An antibody Fv against a tetratricopeptide repeat protein

The surface this antibody covers runs across several helices and connecting loops of a tetratricopeptide repeat protein from a bacterial candidate phylum, mixing exposed hydrophobic side chains with charged and polar ones. All structures here are models, and the effects on binding are estimates that no experiment has tested.

Target sequence: MGLVFLLLLATLACSQKKSAQDYFNEGAKCFEKGEFDRAIEFYNKGIAQAPGSAVGYNLLGMAYRFKFNQSGKKEWRDKEIESFKKSIELEPDFVPALVNLGATFYYSGDKKKAASYFKHALEVMPNHPEAEQLKKMIVEGSEE

Starting Fv: VH: EVQLVQSGAEVKKPGESLKISCKGSGYIFTGQSIHWVRQAPGQRLEWMGSIFFFLDVDAYNQKFKDRFVFSLDTSVSTAYLQISSLKAEDTAVYYCARFFNGAFVYWGQGTTVTVSS VL: DIQMTQSPSSVSASVGDRVTITCSASQGSKYLYNWYQQKPGKAPKLLIYHASILKSGVPSRFSGSGSGTDFTLTISSLQPEDFATYYCQYANSDGDTFGGGTKLEIK

Antibody residues are marked HC (heavy chain) or LC (light chain) and numbered sequentially along each chain; unmarked residues belong to the target. Each candidate is built on and compared with the baseline, the best design so far.

The first candidate is LC K30Y/Y31R, in CDR-L1, where the lysine lies against D93 and the tyrosine against M125. Predicted affinity decreases. LC R31 forms a salt bridge with E91, and HC S50 gains a hydrogen bond to Q133, but LC Y30 finds no steady partner. The new polar contacts apparently do not repay the lost packing.

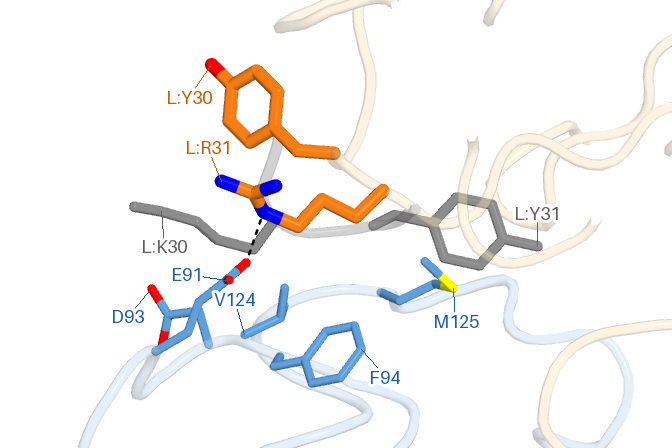
LC K30Y/Y31R near E91, D93 and M125, with old side chains gray, new ones orange and target residues blue. The close-ups each come from a single predicted structure, whose polar contacts are dashed; the text follows the consensus of the predictions, so the two can differ.

In HC S33K/N101S, the CDR-H1 serine only grazes E130, while the CDR-H3 asparagine rests on M62 and hydrogen-bonds to N100. The pair is expected to reduce affinity sharply, and no reliable binding mode emerges. Serine may be too short to reach N100, or lysine too large for its space.

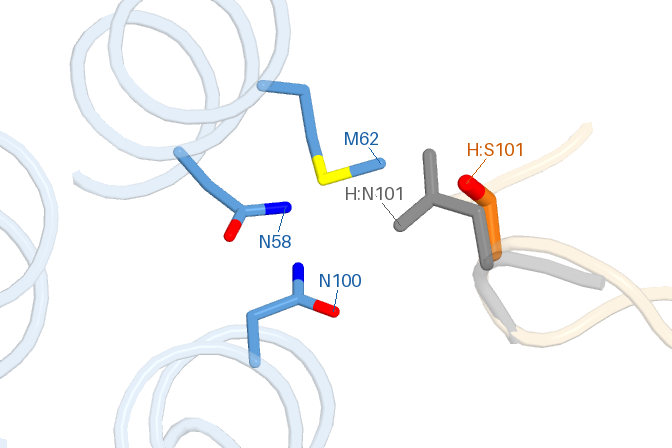
HC N101S, overlaid on the baseline pose, near N58, M62 and N100.

HC F52I/L55S alters CDR-H2. The phenylalanine packs against E130 and Q133; the leucine contacts Q133, K136 and M137, with a backbone hydrogen bond to K136. Binding is predicted to be severely impaired. The model cannot place the antibody with confidence, plausibly because both replacements remove nonpolar surface from this helix.

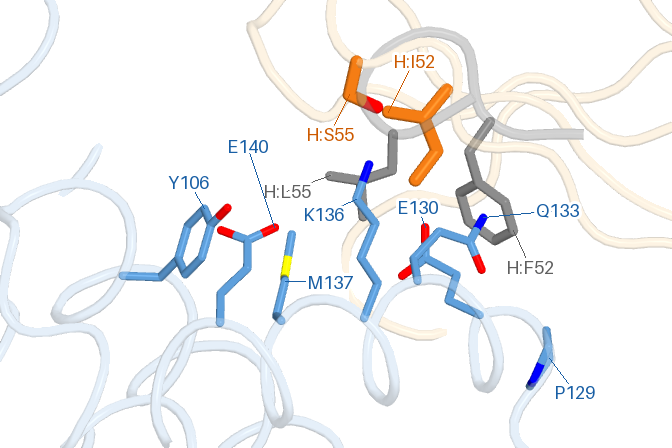
HC F52I/L55S near E130, Q133, K136 and M137.

LC L32F/A91W enlarges a CDR-L1 leucine with no steady target contact and a CDR-L3 alanine that touches M125. This is expected to hurt. Yet LC F32 reaches V95 and M125, and LC W91 covers M125, N127 and P129. These added contacts do not explain the loss, though two large rings might crowd one another.

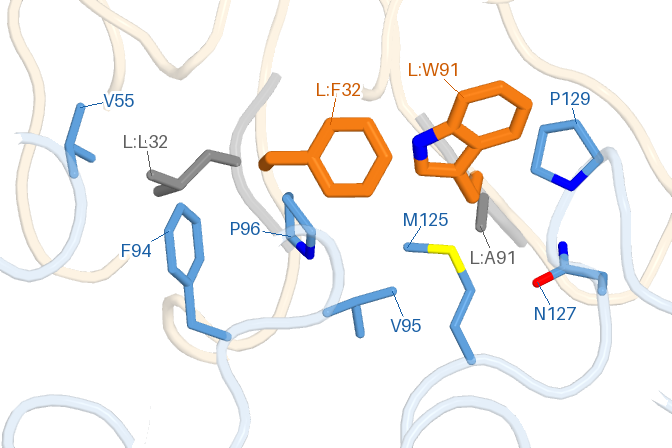
LC L32F/A91W near V95, M125, N127 and P129.

Next, HC F99R with LC Y31N replaces the CDR-H3 ring lying on H128, P129 and E130, and the tyrosine on M125. Predicted affinity falls steeply, leaving no dependable pose. Losing aromatic packing at either site could be responsible.

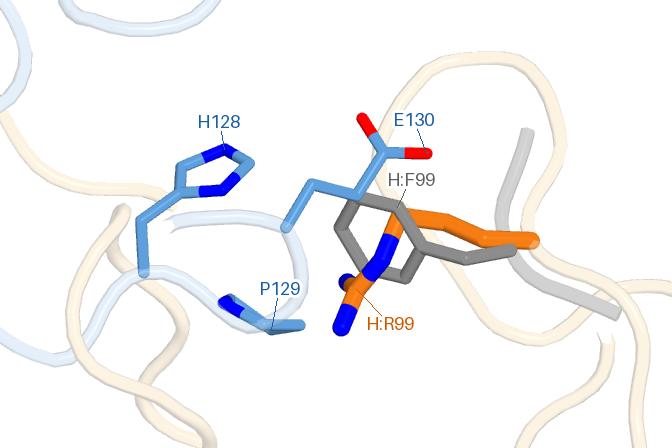
HC F99R, overlaid on the baseline pose, near H128, P129 and E130.

HC L55F/F99L exchanges residue types between the contact with Q133, K136 and M137 and the contact with the H128–E130 loop. The swap is expected to hurt badly, and the complex no longer models convincingly. Both side chains remain hydrophobic, so shape probably matters at one or both sites.

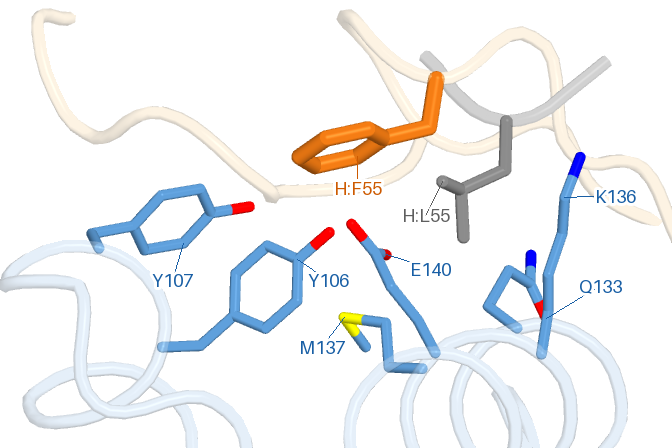
HC L55F near Q133, K136 and M137.

HC N101T/F104R changes the asparagine that bonds to N100 and a CDR-H3 phenylalanine that just brushes P129. A large drop in affinity is predicted, with no trustworthy pose. Threonine may lack the reach of asparagine, and arginine puts a charge where a ring may support the loop.

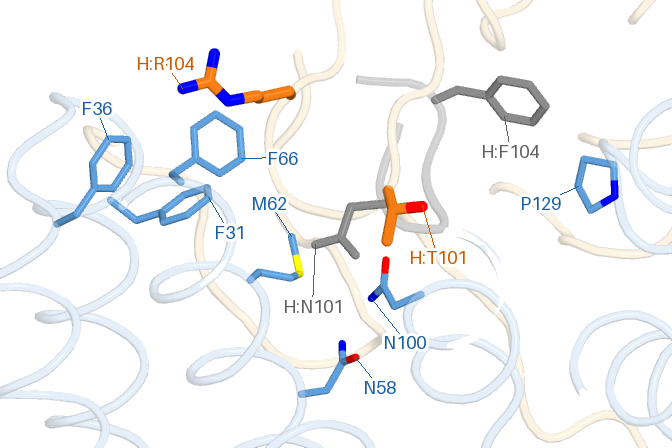
HC N101T/F104R near M62, N100 and P129.

In LC S56T/G95R, the CDR-L2 serine packs against E32 and bonds to it through the backbone, while the CDR-L3 glycine scarcely meets N127. The mutations are predicted to impair binding. LC T56 keeps those contacts and adds a hydrogen bond to E32; LC R95 holds on to nothing. The contacts give no clear cause, although the loop may need glycine's flexibility.

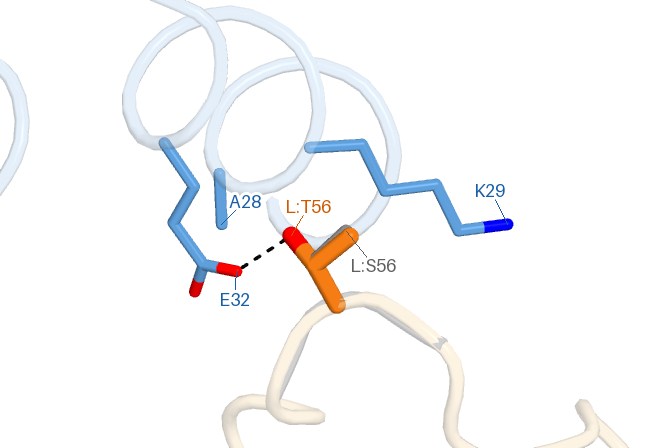
LC S56T near A28, K29 and E32.

HC L55W with LC K30I replaces the leucine on Q133, K136 and M137 and the lysine beside D93. Predicted affinity decreases greatly, and the binding mode becomes uncertain. Smaller and larger substitutes for HC L55 have now fared poorly, suggesting a close fit for leucine, although each came with another mutation.

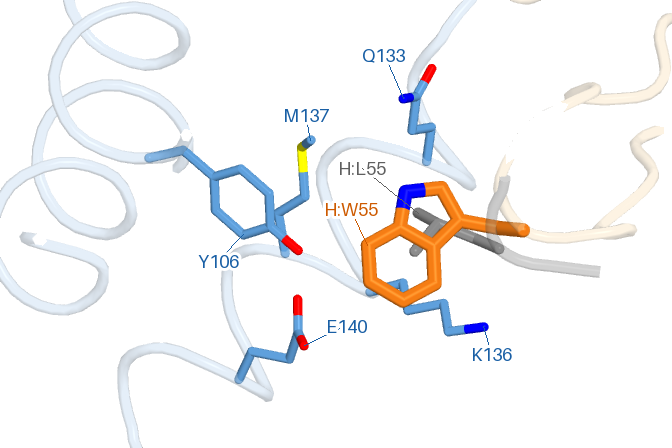
HC L55W near Q133, K136 and M137.

HC F54H with LC I53W alters a CDR-H2 ring in marginal contact with Y106 and a CDR-L2 isoleucine seated on V55 and L59. The combination is expected to reduce affinity substantially. No credible pose results, perhaps because tryptophan is too bulky for that hydrophobic patch.

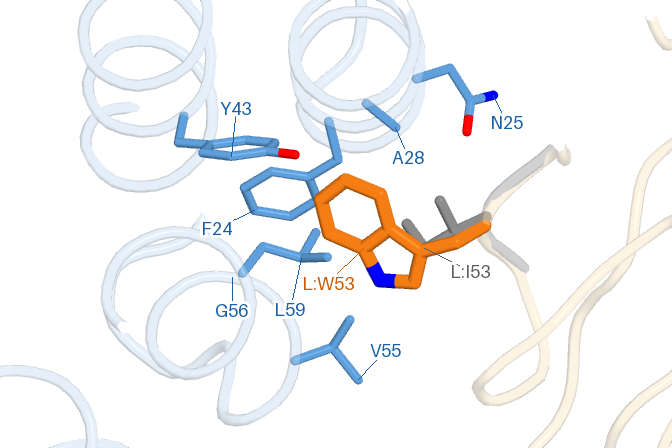
LC I53W, overlaid on the baseline pose, near V55 and L59.

HC F52H with LC K55Q changes the ring against E130 and Q133 and the CDR-L2 lysine that forms a salt bridge with E32. Binding is predicted to suffer heavily, and the antibody has no well-defined placement. Glutamine cannot supply the charge, and histidine is smaller and more polar than phenylalanine; either could matter.

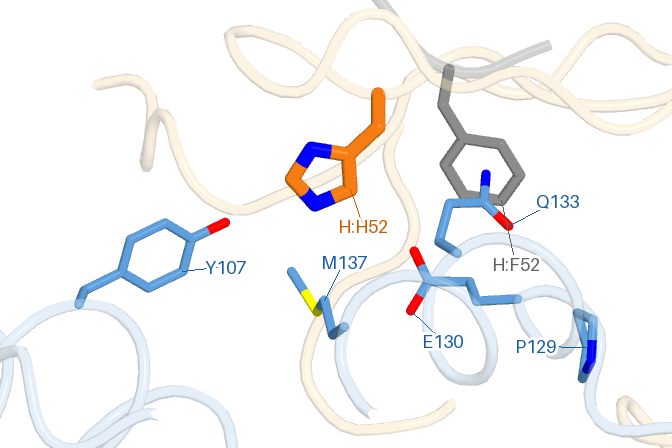
HC F52H near E130, Q133 and M137.

HC T30D/F99Y replaces a CDR-H1 threonine without a steady partner and the phenylalanine on H128, P129 and E130. Predicted affinity increases, and this becomes the baseline. HC Y99 keeps all three contacts, HC D30 makes no steady one, and LC A91 loses touch with M125. The gain is not evident from these contacts, but tyrosine preserves the ring that arginine and leucine lacked.

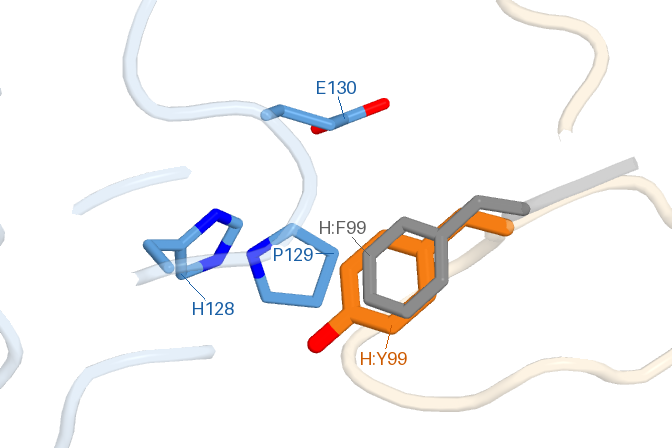
HC F99Y near H128, P129 and E130.

HC N101D with LC K55R follows. In this baseline the asparagine bonds to N58 and N100 and rests on M62, while the lysine pairs with E32. The candidate is expected to enhance affinity, and both mutations are carried forward. Each new residue keeps its predecessor's partners, though LC H50 slips off F94. Aspartate retains the reach that serine and threonine lack and may accept stronger hydrogen bonds; arginine, unlike glutamine, preserves the charge. Their shares of the gain cannot be separated.

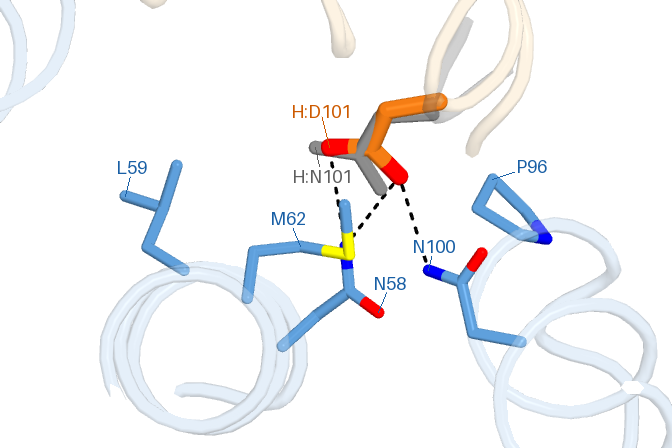
HC N101D near N58, M62 and N100.

LC S52A/A91H changes a CDR-L2 serine that bonds to Q21 through both side chain and backbone, and the alanine, which in the current baseline touches M125 and N127. The pair is predicted to improve binding and is kept. LC A52 retains only the backbone bond, and LC H91 packs on N127 and P129. HC H35 gains contact with E130 and LC H50 regains F94, while LC N92 loses its backbone bond to N127. Histidine may fill this space more comfortably than tryptophan, though neither was tried alone.

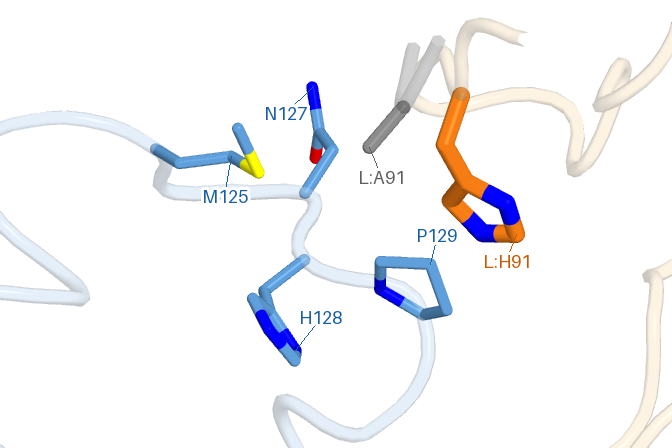
LC A91H near M125, N127 and P129.

The best design overall carries HC T30D/F99Y/N101D and LC S52A/K55R/A91H, and its predicted affinity is far above that of the starting Fv.

Final Fv: VH: EVQLVQSGAEVKKPGESLKISCKGSGYIFDGQSIHWVRQAPGQRLEWMGSIFFFLDVDAYNQKFKDRFVFSLDTSVSTAYLQISSLKAEDTAVYYCARYFDGAFVYWGQGTTVTVSS VL: DIQMTQSPSSVSASVGDRVTITCSASQGSKYLYNWYQQKPGKAPKLLIYHAAILRSGVPSRFSGSGSGTDFTLTISSLQPEDFATYYCQYHNSDGDTFGGGTKLEIK

Its interface is modeled with confidence. Here HC D30 forms a salt bridge with R65 and packs on Y107, contacts not seen when it was introduced.

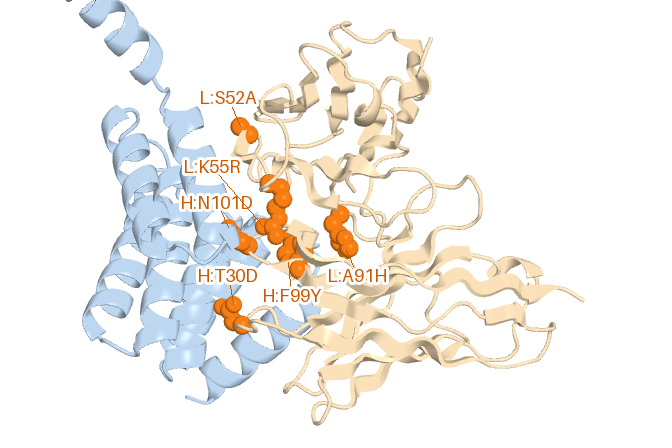
The final complex, with the target pale blue, the antibody pale orange and mutated side chains as orange spheres.

For this target, the predictions favor an aromatic ring at HC 99 on the H128–E130 loop, with moderately sized histidine at LC 91 against N127 and P129. They favor aspartate at HC 101 for N58 and N100, and a positive residue at LC 55 for E32. The best design also keeps hydrophobic packing from HC F52 and HC L55 on Q133 and M137, HC F100 on M62 and F66, and LC I53 on V55 and L59, along with CDR-L2 backbone bonds to Q21, N25 and E32.

Because the mutations came in pairs, individual preferences remain inferences. Still, the models argue against shortening HC 101, removing the ring at HC 99, neutralizing LC 55, replacing HC F52 or HC L55, and putting tryptophan at LC 53 or LC 91. They generally favor modest changes that preserve a contact's shape and chemistry over added bulk.